User: The target is an X8 domain-containing protein from Asteraceae.

Target sequence: MESRSLSLCFFSFLIVCSIYVEGKEWCVAQTHVSEERLIQFMNDKCLYIDCRPITWGGSCYEPNTVQNHASYAIDLNFRVNGECDPSFATIAVTDPSFRSCVYP

Starting antibody Fv, with heavy (HC) and light (LC) chains each numbered sequentially: VH: EVQLVQSGAEVKKPGSSVKVSCKASGGIFKQYAYSWVRQAPGQGLEWMGGIIPLYDDTNYAQKFQGRVTITADESTSTAYMELSSLRSEDTAVYYCARAQNIFSDGVLSWGQGTLVTVSS VL: NFMLTQPHSVSESPGKTVTISCTRSSGSIGDYQVYWYQQRPGSAPTTVIYRNNHRPSGVPDRFSGSIDSSSNSASLTISGLKTEDEADYYCQSVGDSTDPMVFGGGTKLTVL

Folding the sequences together gives this model.
Amino acid sequence: MESRSLSLCFFSFLIVCSIYVEGKEWCVAQTHVSEERLIQFMNDKCLYIDCRPITWGGSCYEPNTVQNHASYAIDLNFRVNGECDPSFATIAVTDPSFRSCVYP
Amino acid sequence: EVQLVQSGAEVKKPGSSVKVSCKASGGIFKQYAYSWVRQAPGQGLEWMGGIIPLYDDTNYAQKFQGRVTITADESTSTAYMELSSLRSEDTAVYYCARAQNIFSDGVLSWGQGTLVTVSS
Amino acid sequence: NFMLTQPHSVSESPGKTVTISCTRSSGSIGDYQVYWYQQRPGSAPTTVIYRNNHRPSGVPDRFSGSIDSSSNSASLTISGLKTEDEADYYCQSVGDSTDPMVFGGGTKLTVL
């Protein structure tokens, strides 16, 4: 989900145009969920969403950990399907991208 | 039940190539990463490279870059490894190995191994 | 790059417990998965532990794996040792995209 700009203008003789920028949200893995749950998520979803960035040589492959890979896949699934399951994921309002790894 | 069945032993001359096959059964072929691991006589295990058939995505160990080609044929559920410019130090048992998923973090299932002997 | 260091050999009597160590030279071992492979003479390796402490179907529960972050090591523990456990044992962990599958040097287990 990309940021959306909102404009608010008043009709009075004092014309004030305020631009409200709604922050983009991401969905990321929680830090205290079992690796088995995160692996199951990736196994289920990566057949249907493009997980190449977390495979060999991908921009999100390193660090080569279950936590890192699952967090990216969760955000990709959030972007594609609109799902952010609070049992193993959470909404982030700060861009979780790092180095070459860009969270969609 | 998972089975990885490899092609038979080969004797090769230096400078030639060998292509080893690995037919997989059990599960959906493209749901897994496949690796090739070799073991020289009396030595340990050495990763050569692997493939993710879902993406046709290969990764080769630097030591073998330029000599090894790994491919997969989904229609026959078979992975292949071809090693060219063979030398006597390439004499080894070559194993195909299947991960638990498309991420190649380790091996859950091993083939029976293929002995390749390189001699003049 | 990193190395996985195992003892060259260990031995123990039937019915006893043996522990084989696997020490990672750099990077936290707890951040990566560790696998253990058993290889009997003349045979292909088989997986006895995956992802630190899980057993594949058919592997007896007397095989267990553990991680010790303070020593940056993994351990394979075999209790109730049997003569058929005599084999070489390899640990393996995860590296970067240039070397994603790094093996230890192997440990020969002798059951006396």

Model: All structures and binding effects here are inferred by computation, not observed in experiments.

User: What does LC D31S/D96N do in the first round?

Model: Predicted binding is about the same, so the starting design remains the parent, the best design so far. LC Asn96 removes a negative charge near target Glu62, while LC position 31 trades a faint contact with target Thr65 for one with Asn64. Any relief of repulsion brings no net gain in this pair.

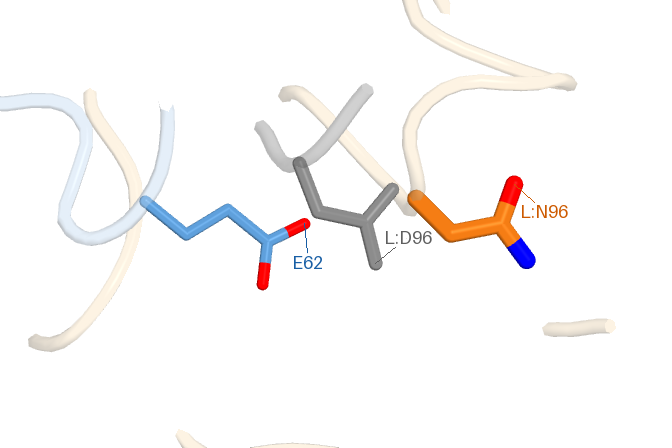
LC D96N beside target Glu62, with the old side chain gray, the new one orange and the target blue. These views use one predicted model apiece and draw its polar contacts as dashes; only those that persist from model to model count as bonds in the text.

User: How does HC Y55P fare?

Model: It comes out behind in the prediction and is dropped. HC Tyr55 lies against target Cys51 and Arg52 and hydrogen-bonds to the backbone of Cys46 and Cys51. Proline keeps only the Arg52 contact, and new contacts elsewhere apparently fail to compensate.

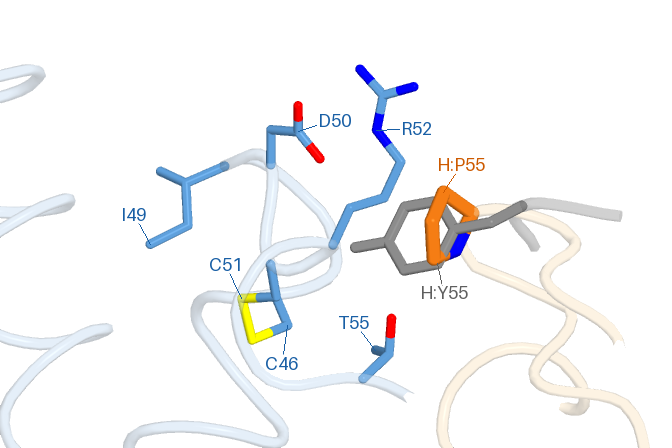
HC Y55P with target Cys46, Cys51, Arg52 and their neighbors.

User: What about HC Q100E?

Model: This variant is expected to be a stronger binder and becomes the parent. In CDR-H3, HC Gln100 has no lasting target contact, and glutamate only grazes target Ile39. Target Trp56 gains LC Pro100 as a partner but loses HC Ile52, and LC packing around target Asn64 recedes. These contacts do not explain the gain.

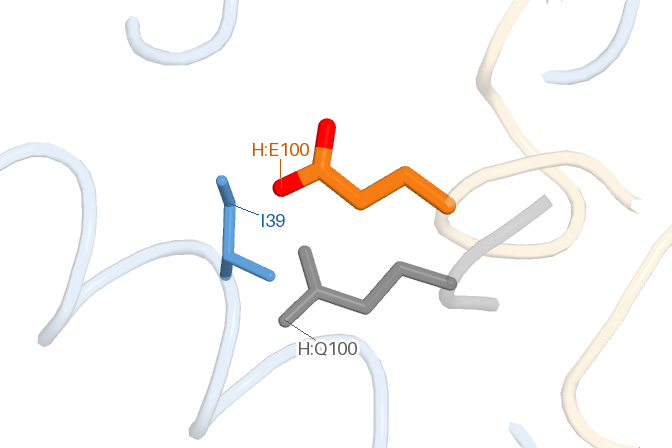
HC Q100E near target Ile39.

User: On that parent, what does LC R51K/D96S give?

Model: Predicted binding is weaker, so the parent stays. Its LC Arg51, in CDR-L2, forms a salt bridge with target Glu35, whereas lysine rests against target Ile39 instead. LC position 96 hardly engages either way. The lost bridge is the likelier cause, suggesting that positive charge alone is insufficient.

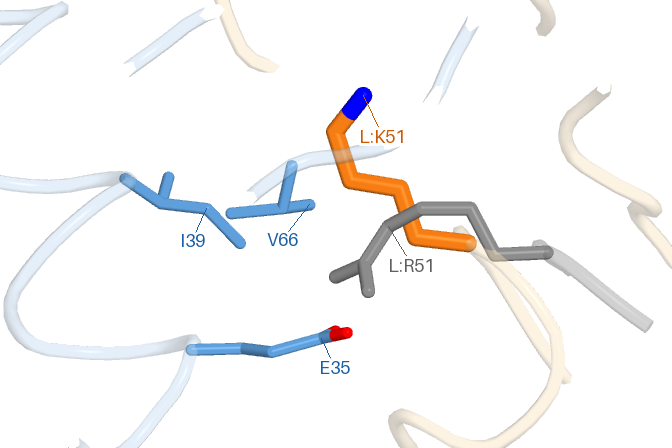
LC R51K with target Glu35, Ile39 and Val66.

User: And HC I102T with LC R51W?

Model: The pair falls behind the parent in the prediction. LC Trp51 lies against target Glu36 and Ile39 but cannot form the salt bridge. HC Thr102 gives up isoleucine's packing with target Thr55 and just brushes Asn43. The antibody also sits differently, so neither substitution can take the blame alone.

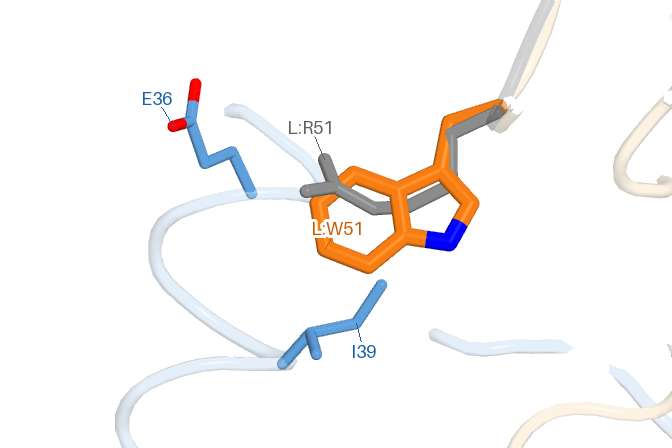
LC R51W with target Glu36 and Ile39, the old binder overlaid on the new pose.

User: What does LC R51H do alone?

Model: It is expected to be a weaker binder and is set aside. Histidine contacts target Ile39, and the bridge to target Glu35 disappears. Shorter than arginine and mostly uncharged, it is probably a poor partner for that carboxylate.

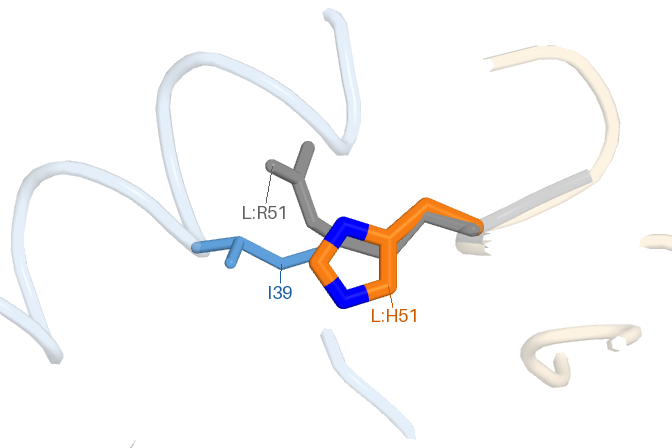
LC R51H beside target Ile39, the old binder overlaid on the new pose.

User: How does the round with HC N101D go?

Model: The prediction is essentially unchanged, and the parent is kept. Asparagine and aspartate both only skim target Ile39 and Asn43, so this CDR-H3 position may be too loosely engaged for the added charge to matter.

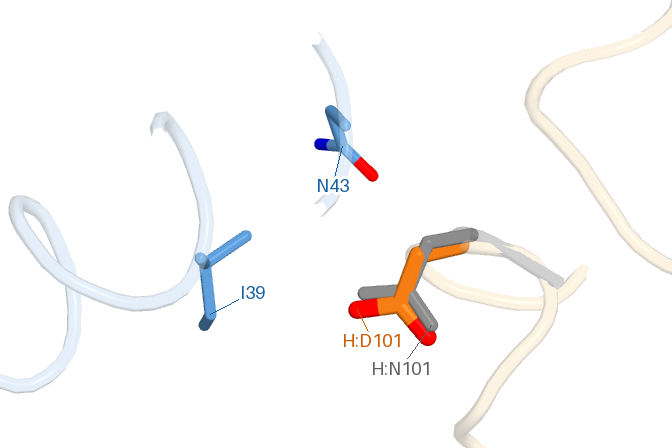
HC N101D near target Ile39 and Asn43.

User: What happens with HC Y55K/F103W?

Model: Predicted binding is far weaker, and neither is kept. HC Lys55 gains a salt bridge with target Asp50 but loses the hydrogen bond and packing at Cys51. HC Phe103 sits against target Met42, Cys46 and Ile54; the bulkier tryptophan exchanges Cys46 for Ile39. HC Gln31 also loses its bond to the target Asn43 backbone. Either substitution could be responsible.

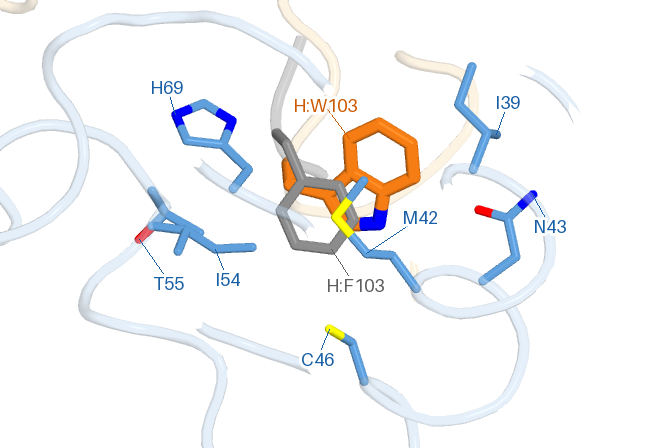
HC F103W among target Ile39, Met42, Cys46, Ile54 and nearby residues.

User: And HC Y55F/F103Y at the same positions?

Model: This comes out behind in the prediction, leaving the parent in place. Without the hydroxyl, HC Phe55 keeps target Arg52 but loses Cys51, backbone bond included. With an added hydroxyl, HC Tyr103 keeps target Met42 and Ile54 but loses Cys46. A polar tip may suit the first site and not the second, though the effects are not separated.

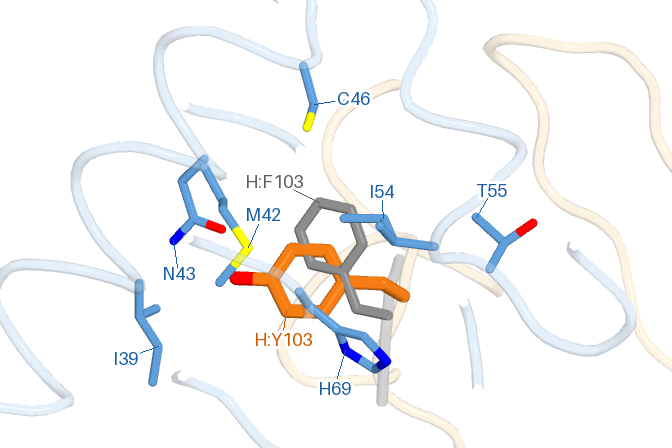
HC F103Y with target residues including Met42, Cys46 and Ile54.

User: What comes of HC Q31I with LC Q33Y?

Model: It is about level in the prediction and is not adopted. HC Ile31 still touches target Leu47 but cannot make glutamine's hydrogen bond to the Asn43 backbone. LC Tyr33 replaces a loosely engaged glutamine, fitting against target Glu35, Thr65 and Val66 and hydrogen-bonding to Glu35 and the Val66 backbone. A gain and a loss may cancel.

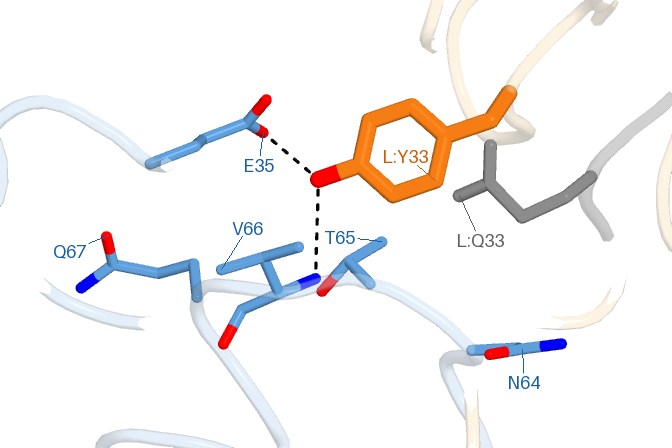
LC Q33Y with target Glu35 and Asn64 through Gln67.

User: How about LC P100L?

Model: Predicted binding hardly moves, so the parent stands. Proline and leucine both lean on target Trp56, suggesting that either nonpolar side chain serves at this CDR-L3 position. An added contact between LC Val94 and target Tyr61 brings no evident benefit.

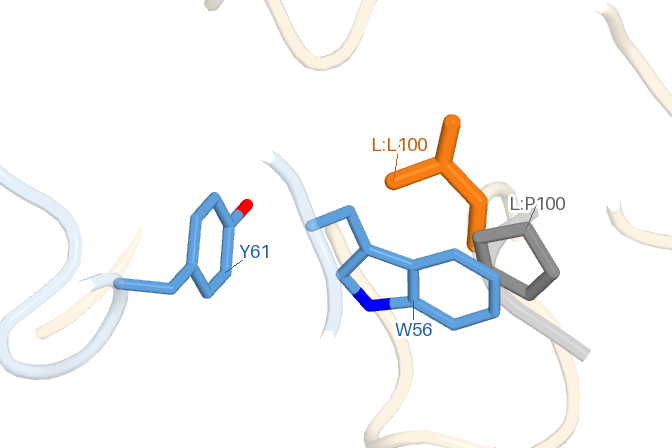
LC P100L beside target Trp56 and Tyr61.

User: What is the result of HC Y55Q with LC T98I?

Model: The variant is expected to be a much weaker binder and is discarded. HC Gln55 hydrogen-bonds to target Arg52 and Thr55 but lets go of Cys51. LC position 98 loses only a glancing contact with target Trp56. Losing tyrosine's ring and backbone bond is therefore the more plausible cause.

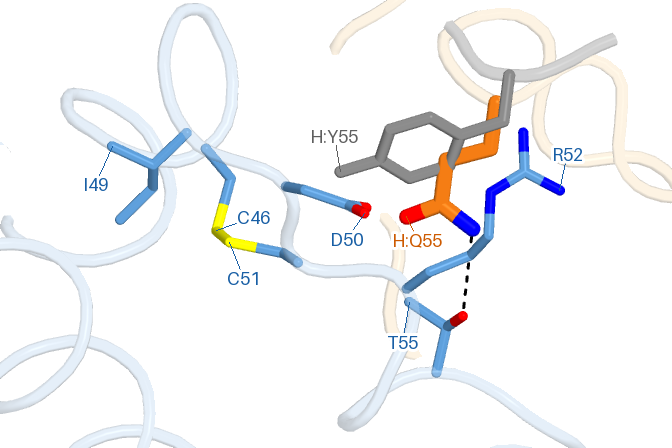
HC Y55Q with target Cys51, Arg52, Thr55 and their neighbors.

User: And LC D96M/S97W?

Model: There is no clear change in predicted binding, and the parent carries on. LC Met96 only grazes target Glu62, where aspartate has no stable contact in this parent, and LC Trp97 loses serine's faint touch on target Trp56. The extra bulk seems to find nothing to fill.

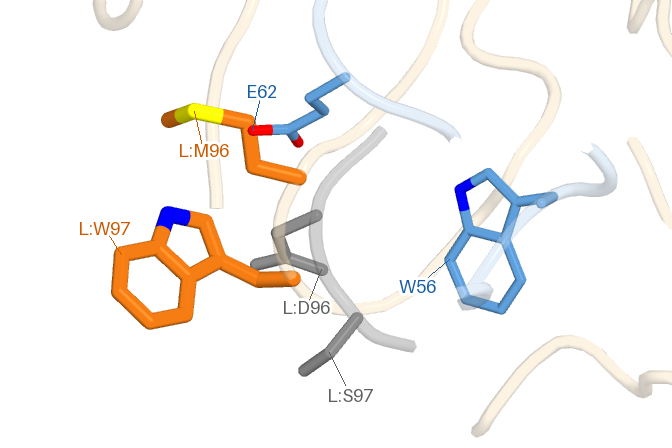
LC D96M/S97W with target Trp56 and Glu62.

User: Where does LC R51M land?

Model: It comes out far behind in the prediction, so arginine stays. Methionine is long and flexible and reaches target Ile39, but has no charge to pair with target Glu35. This lone substitution supports the inference that arginine's charged tip matters.

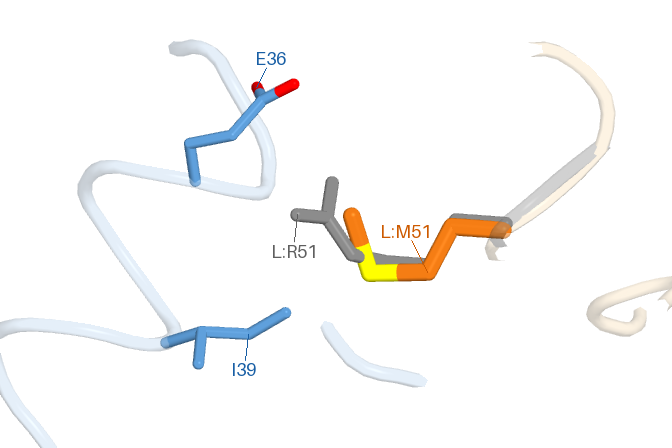
LC R51M with target Glu36 and Ile39, the old binder overlaid on the new pose.

User: What does HC Q31N with LC Q33S do?

Model: Predicted binding is weaker than the parent's. In CDR-H1, HC Asn31 loses the bond to the target Asn43 backbone and most of the contact with Leu47. LC Ser33 loses light contacts with target Asn64 and Thr65. Both side chains are shorter and may simply lack the reach.

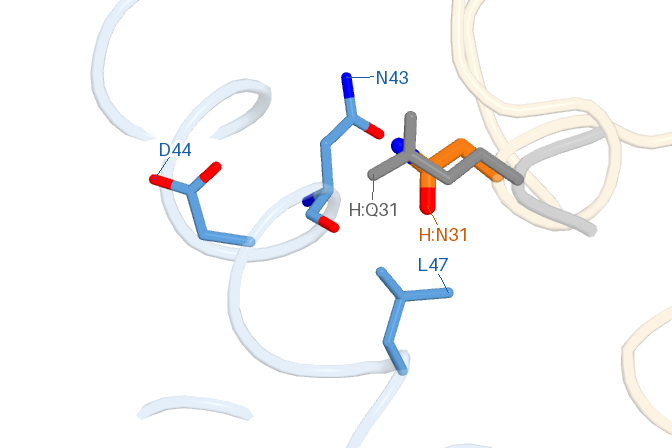
HC Q31N near target Asn43, Asp44 and Leu47.

User: And HC Q31N/A99G?

Model: This too is expected to be a weaker binder, and the parent remains. HC Asn31 keeps target Leu47 but again misses the Asn43 bond. HC position 99 has no persistent target contact, though glycine may loosen the base of CDR-H3. The antibody repositions and loses the LC Arg51 salt bridge, so the cause may be shared.

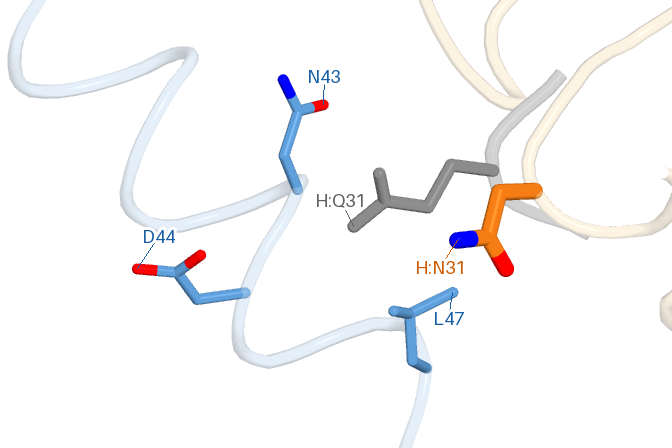
HC Q31N in this round, with target Asn43, Asp44 and Leu47.

User: How does HC D105P with LC P100I fare?

Model: It comes out ahead in the prediction and becomes the parent. HC Pro105 gives up aspartate's hydrogen bonds to target Tyr61 and Asn64, while LC Ile100 maintains contact with target Trp56. New packing joins HC Ile52 to target Trp56, LC Asp31 to target Pro63, and LC Val94 to target Asn64. The loops may settle more snugly, but neither substitution can be credited alone.

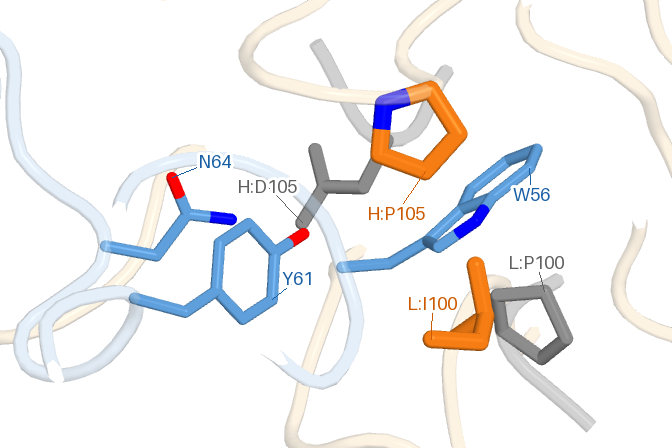
HC D105P and LC P100I with target Trp56, Tyr61 and Asn64.

User: What about HC N59V with LC V94D?

Model: Predicted binding is stronger, and both are carried forward. HC Val59 offers target Trp56 a more hydrophobic surface than asparagine does. LC Asp94 keeps valine's contact with target Asn64 and adds hydrogen bonds to Tyr61 and Asn64, the former partners of HC Asp105. HC Ser104 also bonds to target Asn64, the HC Phe103 backbone bonds to target His69, and HC Pro105 meets target Trp56. Either substitution, or both, may contribute.

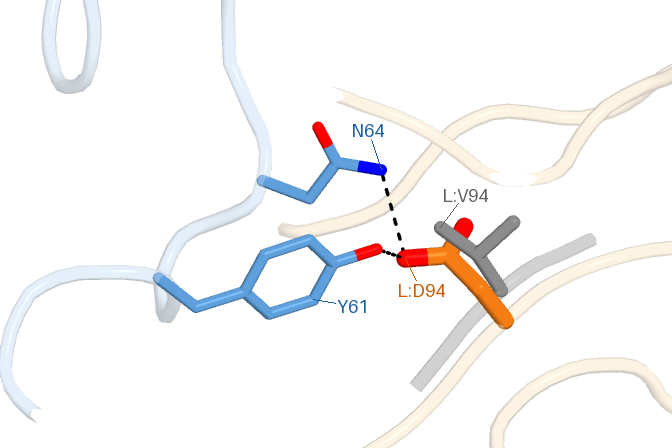
LC V94D with target Tyr61 and Asn64.

User: Which design is best overall?

Model: The one carrying HC N59V/Q100E/D105P and LC V94D/P100I. It is expected to be a much stronger binder than the start, and its interface is modelled with confidence.

Its sequence: VH: EVQLVQSGAEVKKPGSSVKVSCKASGGIFKQYAYSWVRQAPGQGLEWMGGIIPLYDDTVYAQKFQGRVTITADESTSTAYMELSSLRSEDTAVYYCARAENIFSPGVLSWGQGTLVTVSS VL: NFMLTQPHSVSESPGKTVTISCTRSSGSIGDYQVYWYQQRPGSAPTTVIYRNNHRPSGVPDRFSGSIDSSSNSASLTISGLKTEDEADYYCQSDGDSTDIMVFGGGTKLTVL

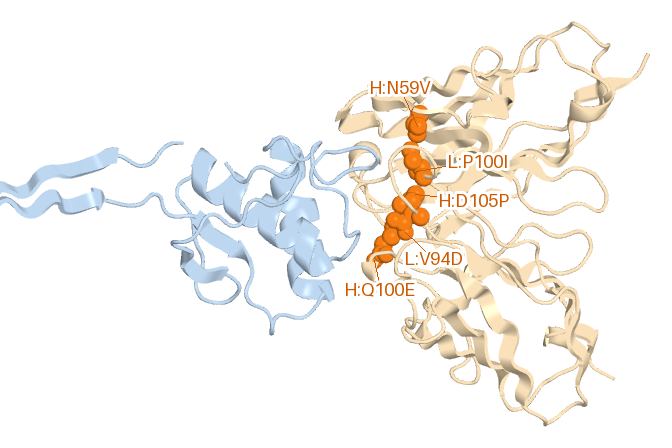
The final complex, with the target pale blue, the binder pale orange and side chains that differ from the start as orange spheres.

User: What does this target want from a binder?

Model: The predictions favor arginine at LC 51 to pair with target Glu35, and tyrosine at HC 55 to lie along target Cys51 and Arg52 and bond to the backbone. Paired substitutions also point, less directly, to phenylalanine at HC 103 against target Met42, Cys46 and Ile54, and to glutamine over asparagine at HC 31 for reaching target Asn43.

The favored design surrounds target Trp56 with nonpolar side chains, namely HC Ala33, Ile52, Val59 and Pro105 and LC Ile100. It meets the target loop holding Tyr61 and Asn64 with hydrogen-bonding partners such as LC Asp94 and HC Ser104. Glutamate at HC 100 is also preferred, for no clear structural reason.

The predictions argue against replacing LC Arg51 or HC Tyr55, even with close relatives, and show no benefit from added bulk at LC 96 and 97.